Scientist: How does a binder grip helices where small alanines and other greasy patches lie among long, charged side chains? The target is a STAS/SEC14 domain-containing protein from Planctomycetota, possibly just one domain of it, and the binder is a 64-residue minibinder.

The target sequence is MASLSGFRPLNVEQLLEAVEQLSPTERQAFQLRLVARQGENDGSSPDEETLIRAALARLPDAAERRLRRLIARSEQGRLTPKELTDYQSLAREAQRIDAARAEALADLARRRRQSVRAVKAAIEHEGRADDA

The starting binder is MTKEEKLEKIDEFIKESKEDKKRIKDRYSSNGELSDDDIEDILDLFYPRKYRFEKLKEQIKKYD

In silico complex, binder last:
Amino acid sequence: MASLSGFRPLNVEQLLEAVEQLSPTERQAFQLRLVARQGENDGSSPDEETLIRAALARLPDAAERRLRRLIARSEQGRLTPKELTDYQSLAREAQRIDAARAEALADLARRRRQSVRAVKAAIEHEGRADDA
Amino acid sequence: MTKEEKLEKIDEFIKESKEDKKRIKDRYSSNGELSDDDIEDILDLFYPRKYRFEKLKEQIKKYD
Repeated sequence: MASLSGFRPLNVEQLLEAVEQLSPTERQAFQLRLVARQGENDGSSPDEETLIRAALARLPDAAERRLRRLIARSEQGRLTPKELTDYQSLAREAQRIDAARAEALADLARRRRQSVRAVKAAIEHEGRADDA
Repeated sequence: MTKEEKLEKIDEFIKESKEDKKRIKDRYSSNGELSDDDIEDILDLFYPRKYRFEKLKEQIKKYD
């Protein structure tokens, strides 16, 4: 089956012909792999509401106040070993939240075709609409 | 805990923060869907300016 069409880029029909030459077992394995790859790109993607919630996440107010206090004590050079452990724990949690926020904002900006600043402003306005 | 143990904990945390920042930069820079300004805005979220971990290291070195 050598053909002059082999000089052109592959098209869907040529790919279908290649897949049809696989054994039934190989074709099943190909289909499972194809579905798994598509699931990684599409089916596992979070929805926009989940992304907005992640982008708005913050430490609880009490934890934020404690973290600010520990930073201030560290600047005075008076951090005890227990306070250093608390500081590290809170800072690690804050960083985990900030990483999730950053990834959510990047994904939202990509999906909406907007700048990160525009998306951030828009969802912050949405979050404040509950004030009334 | 010793001075060295305190510094090691802080270095580990700084390293984790830098690795997370690098991971996001690499993920979104390679496909060109976000501008350089957008990537920089995202990376600023990972820079823990309010936590000042580098300054904490300097203070521990001075006082121990």

Colleague: It has to cover nonpolar surface without stranding charges. The structures and outcomes here are all computed, not measured.

Scientist: In the binder, does isoleucine 24 to asparagine push affinity up or down?

Colleague: Down, by prediction. Ile24, in the first helix, rests against the target's Glu103, while asparagine finds no steady partner. Nonpolar bulk probably helps here.

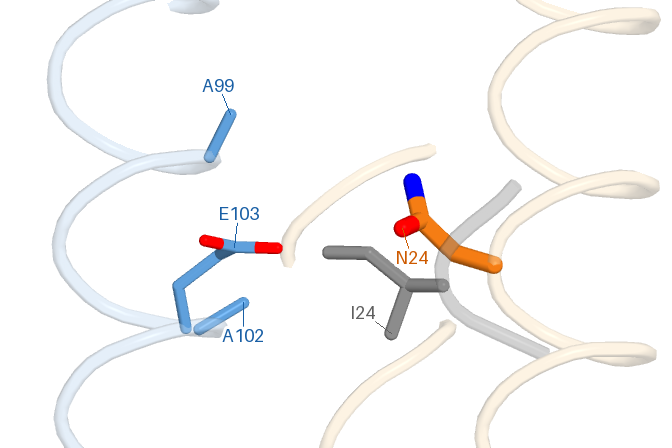
Isoleucine 24 to asparagine near Ala99, Ala102 and Glu103, with the old side chain gray, the new orange and target residues blue. These views use one predicted model apiece and draw its polar contacts as dashes; the description keeps to bonds found in a majority of the models.

Scientist: Is the target held less tightly after arginine 27 to leucine?

Colleague: Yes, less tightly in the model. Leucine cannot keep arginine's salt bridge to the target's Glu103, and the binder's Asp20 also loses its hydrogen bond to the target's Gln95.

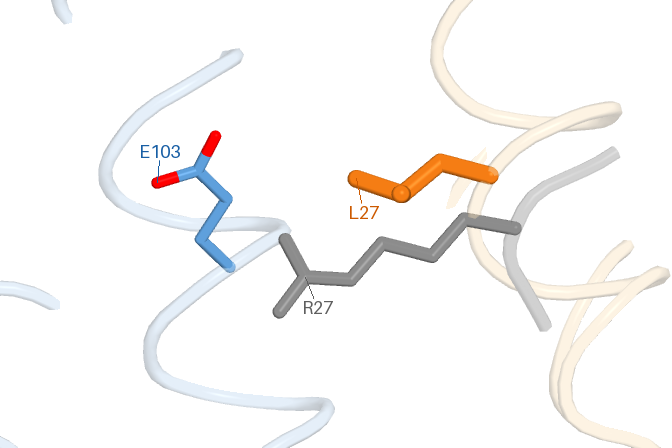
Arginine 27 to leucine beside the target's Glu103.

Scientist: Should I prioritize glutamate 12 to phenylalanine?

Colleague: No particular reason; predicted binding is about unchanged. Neither side chain steadily touches the target, and gains and losses elsewhere seem to cancel.

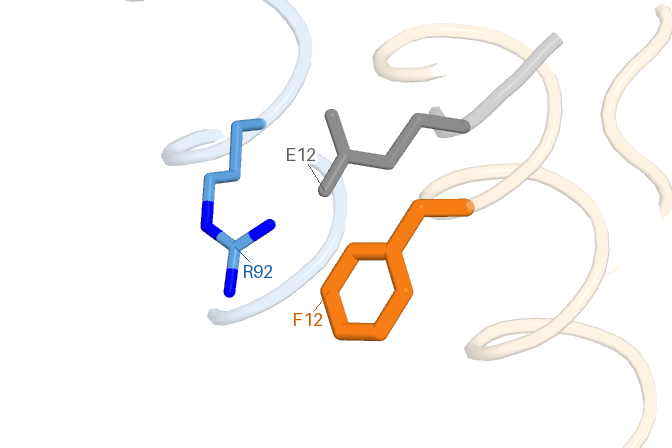
Glutamate 12 to phenylalanine near the target's Arg92.

Scientist: Do aspartate 20 to tyrosine, asparagine 31 to glycine and isoleucine 42 to leucine together improve or spoil binding?

Colleague: They are predicted to improve it, so this mutant becomes the parent sequence. Tyr20 trades a hydrogen bond for packing on the target's Gln95 and Ala99. Leu42, in the second helix, covers the target's Ala102, Ala106 and Val116 as isoleucine does, and position 31 makes no steady contact. The ring's coverage may outweigh losing the binder's Arg27 salt bridge, but no replacement is isolated.

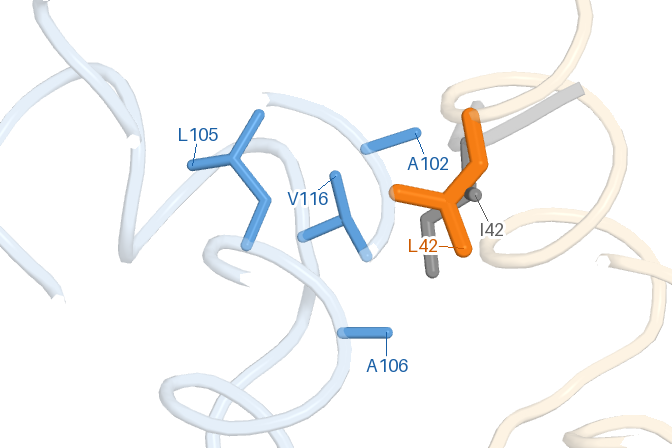
Isoleucine 42 to leucine among the target's Ala102, Leu105, Ala106 and Val116.

Scientist: Isoleucine 24 to proline, leucine 34 to phenylalanine and aspartate 38 to asparagine: good idea or bad?

Colleague: Bad; predicted binding drops sharply, and no reliable complex emerges. In the parent sequence, loop residue Leu34 touches the target's Ala106, and Asp38 hydrogen-bonds to the backbone of its Val116. Disturbing either might hurt, as might proline inside the first helix.

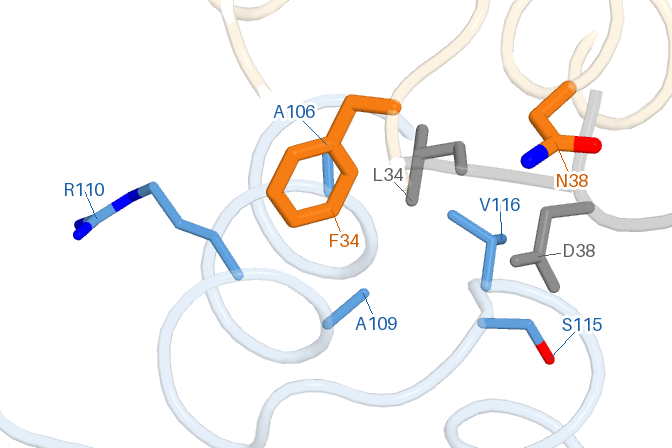
Leucine 34 to phenylalanine and aspartate 38 to asparagine near the target's Ala106, Arg110 and Val116.

Scientist: True or false: the leucine 45 to asparagine mutant binds about as well as the parent sequence?

Colleague: False; it is expected to bind worse. Leu45 lies against the target's Arg101 and Ala102, whereas the polar asparagine only grazes that region, presumably leaving it poorly covered.

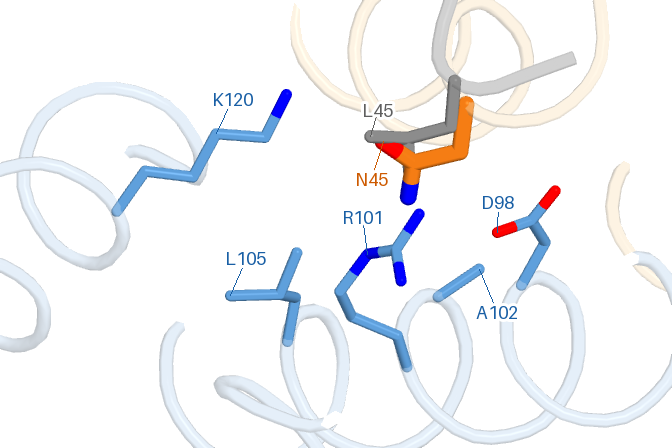
Leucine 45 to asparagine near the target's Arg101, Ala102 and Leu105.

Scientist: Which way do glutamate 12 to proline, phenylalanine 46 to aspartate and arginine 49 to valine move affinity?

Colleague: Neither way, the prediction suggests. Phe46's packing around the target's Asp98 and Ala99 gives way to salt bridges with its Arg58, Arg101 and Lys120. Val49 gives up bridges to the target's Glu64 and Asp98 but touches its Ala91 and Gln95, while Pro12 has no steady partner. These trades may balance, and the parent sequence stays.

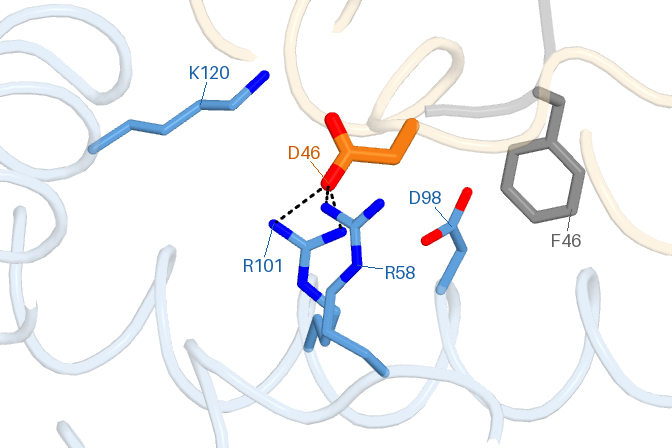
Phenylalanine 46 to aspartate near the target's Arg58, Arg101 and Lys120, with the old binder laid onto the new pose.

Scientist: Does binding weaken with arginine 23 to glutamine, aspartate 38 to proline and leucine 56 to aspartate?

Colleague: Yes, greatly, in the prediction, which yields no trustworthy arrangement. Arg23 has no steady contact to lose. Proline cannot supply Asp38's side-chain hydrogen bonding, and aspartate puts charge where Leu56 meets the target's Leu79 and Tyr87. Either could be responsible.

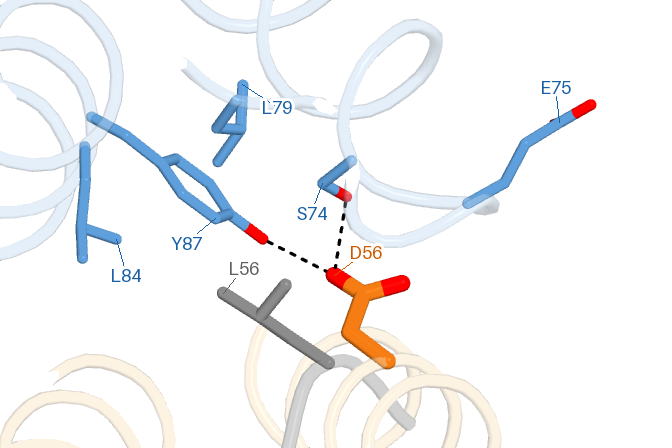
Leucine 56 to aspartate near the target's Leu79, Leu84 and Tyr87.

Scientist: Does leucine 42 to phenylalanine deserve priority?

Colleague: No; modelled binding falls steeply, with no convincing placement. The space against the target's Ala102, Ala106 and Val116 accepts isoleucine or leucine, so a rigid ring is probably too large.

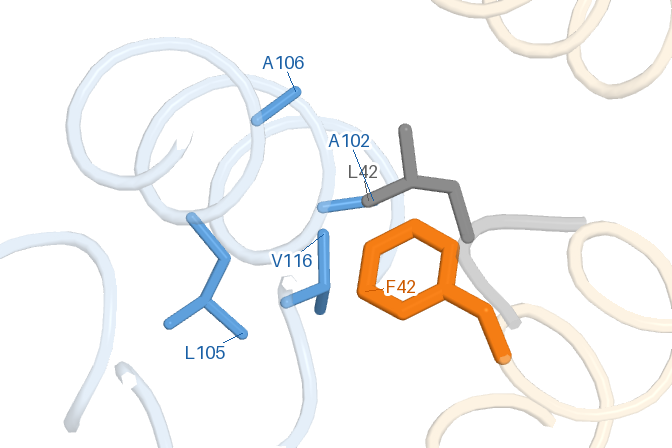
Leucine 42 to phenylalanine among the target's Ala102, Leu105, Ala106 and Val116.

Scientist: Do lysine 9 to threonine, aspartate 38 to tyrosine and leucine 56 to arginine help or harm?

Colleague: They harm predicted binding severely, leaving the complex uncertain. Lys9 normally lies against the target's Gln88. Position 38 again loses its aspartate and position 56 again gains a charge, so their effects remain entangled.

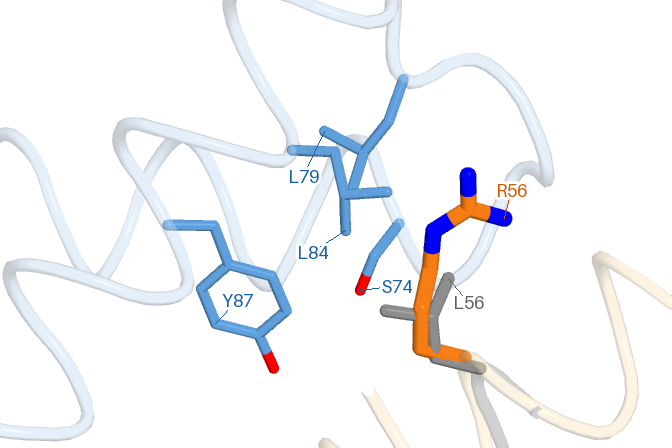
Leucine 56 to arginine near the target's Leu79 and Tyr87, with the mutant laid onto the earlier pose.

Scientist: Are phenylalanine 13 to leucine, aspartate 26 to asparagine and lysine 62 to alanine a good idea?

Colleague: Yes; predicted affinity rises greatly, making this the parent sequence. Phe13 sits on the target's Ala91, Arg92 and Gln95, while Leu13 also reaches its Tyr87 and Gln88. The binder's Met1, Lys9 and Ile10 gain packing too. Leucine may let the first helix settle better, though positions 26 and 62, without steady contacts, could contribute indirectly.

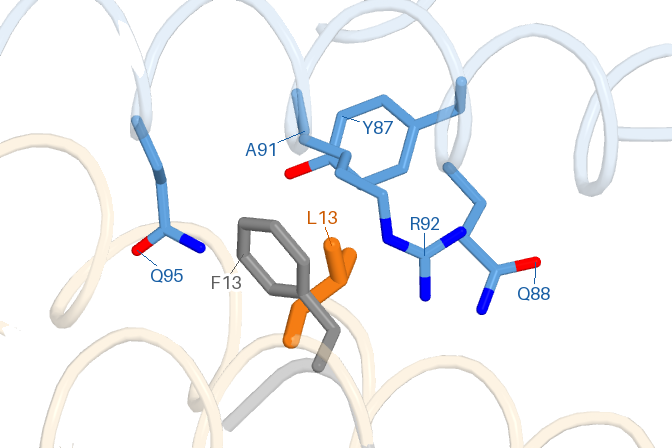
Phenylalanine 13 to leucine near the target's Tyr87, Gln88, Ala91 and Arg92.

Scientist: Claim: lysine 6 to proline, phenylalanine 46 to leucine and arginine 52 to phenylalanine leave binding about equal.

Colleague: False; computed binding is worse. All keep their target partners: Leu84 for position 6, Asp98 and Ala99 for 46, and Ile71 for 52. The binder's Met1 leaves the target's Pro81, perhaps because proline disturbs the first helix.

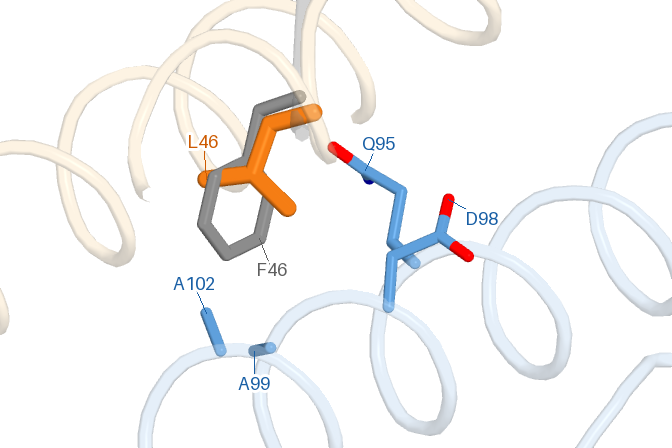
Phenylalanine 46 to leucine near the target's Asp98 and Ala99.

Scientist: Up or down for methionine 1 to phenylalanine?

Colleague: Down, the model says. Both terminal side chains touch the target's Pro81, so the contacts don't explain it.

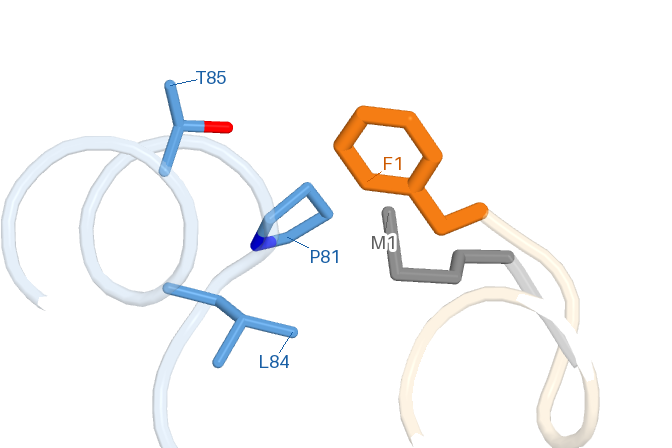
Methionine 1 to phenylalanine near the target's Pro81.

Scientist: Is the grip looser after lysine 9 to glutamate, aspartate 41 to serine and glutamine 59 to asparagine?

Colleague: Yes, it is predicted to loosen. Position 9 loses a backbone hydrogen bond with the target's Gln88, and Ser41 cannot keep aspartate's salt bridge to its Arg117. Asn59 gains a hydrogen bond to the target's Ser74, apparently too little compensation.

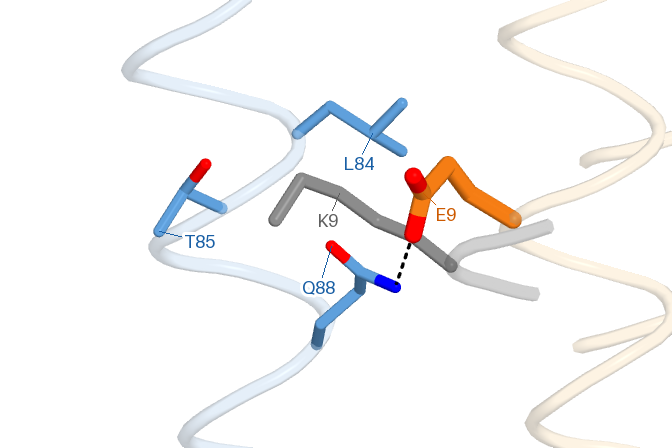
Lysine 9 to glutamate near the target's Leu84 and Gln88.

Scientist: Should I favor methionine 1 to lysine, glutamate 33 to glutamine and leucine 42 to tyrosine?

Colleague: No; expected binding falls a long way. Lys1 leaves the target's Pro81, and neutral Gln33 loses the salt bridge to its Arg110. Tyr42 keeps the target's Val116 but loses both alanines, consistent with a ring fitting poorly there.

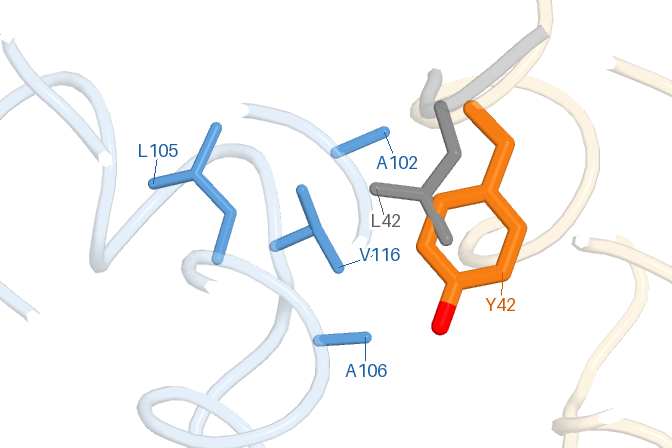
Leucine 42 to tyrosine near the target's Ala102, Ala106 and Val116.

Scientist: Does glutamate 16 to glutamine improve or spoil binding?

Colleague: Seemingly neither, by prediction. A salt bridge to the target's Arg92 becomes hydrogen bonds to that residue's backbone and to Gln95, probably a fair exchange. The parent sequence stays.

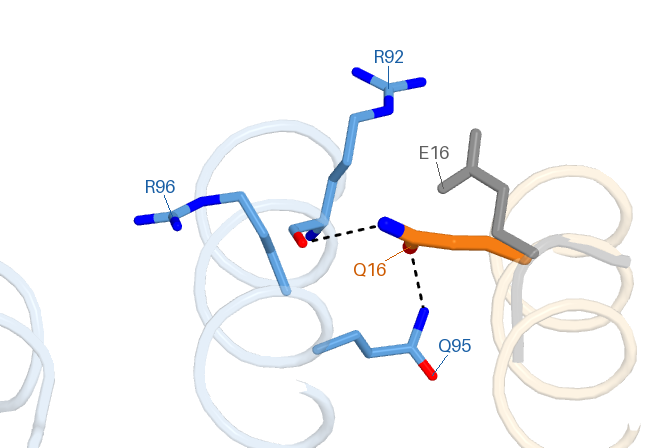
Glutamate 16 to glutamine near the target's Arg92 and Gln95.

Scientist: Methionine 1 to tyrosine, phenylalanine 46 to tryptophan and glutamine 59 to glutamate: good or bad?

Colleague: Bad; modelled binding drops heavily. Tyr1 adds the target's Leu84 and Thr85, Trp46 adds its Ala102, and Glu59 stays on its Glu75. Those like charges may repel, but the contacts alone don't explain the loss.

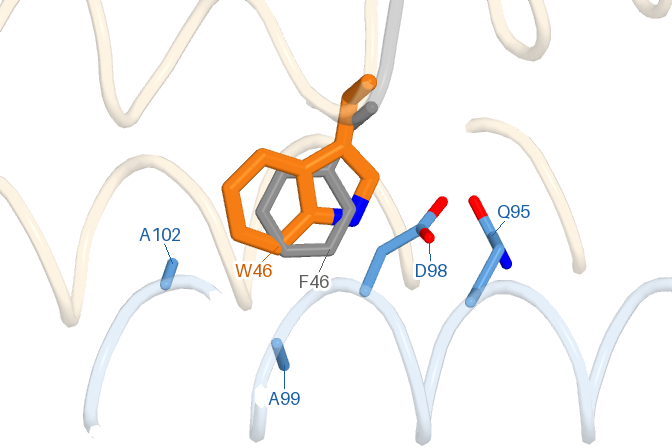
Phenylalanine 46 to tryptophan near the target's Asp98, Ala99 and Ala102.

Scientist: True or false: serine 17 to leucine leaves binding about equal?

Colleague: False; it is predicted to bind better and becomes the parent sequence. Ser17 hydrogen-bonds to the target's Gln95, and Leu17 does so through its backbone. Farther off, the binder's Tyr63 gains a hydrogen bond to the target's Ser74. Leucine favors helices, so it may steady the first one.

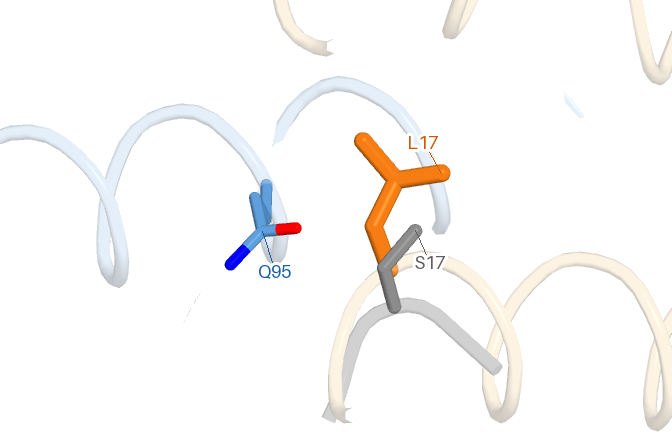
Serine 17 to leucine beside the target's Gln95.

Scientist: Where do leucine 45 to aspartate, phenylalanine 46 to leucine and isoleucine 60 to valine take affinity?

Colleague: Far down, in the prediction. Asp45 bridges to the target's Arg101 but abandons its Ala102, Leu46 loses its Ala99, and position 60 scarcely touches either way. As with asparagine at 45, lost nonpolar cover is a plausible cause.

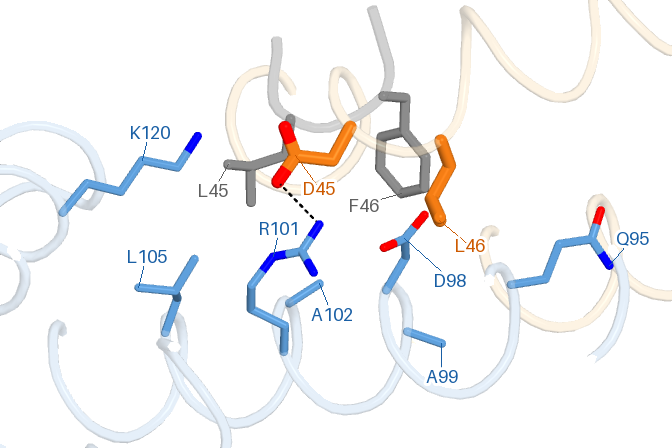
Leucine 45 to aspartate and phenylalanine 46 to leucine near the target's Ala99, Arg101 and Ala102.

Scientist: Which design comes out best?

Colleague: The one carrying Leu13, Leu17, Tyr20, Asn26, Gly31, Leu42 and Ala62. It has a confidently modelled interface and is predicted to bind far better than the start.

Its sequence is MTKEEKLEKIDELIKELKEYKKRIKNRYSSGGELSDDDIEDLLDLFYPRKYRFEKLKEQIKAYD

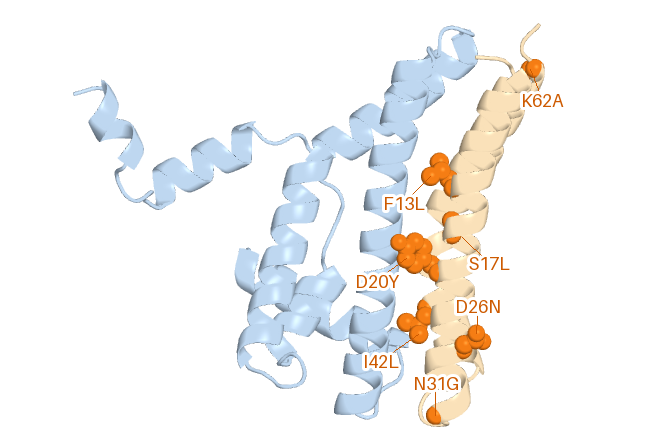
The final complex, with the target pale blue, the binder pale orange and side chains that differ from the start as orange spheres.

Scientist: So what does this target want from a binder?

Colleague: The predictions favor aliphatic side chains at binder positions 42 and 45, over the target's Ala102 and its neighbors, with isoleucine at 24 and leucine at 17. Leu13 against the target's Tyr87 and Ala91, and Tyr20 over its Ala99, also look useful, though each arrives with other replacements.

Around that packing, they favor keeping the binder's Arg27 and, less certainly, Asp38 at the target's Val116 backbone, Leu56 on its Tyr87, and Glu33 and Asp41 facing its arginines. Binder positions 12 and 16 tolerate the changes tried. Avoid rings at 42 or 1, polar residues at 45, and probably charge at 56. Extra contacts alone do not promise better predicted binding.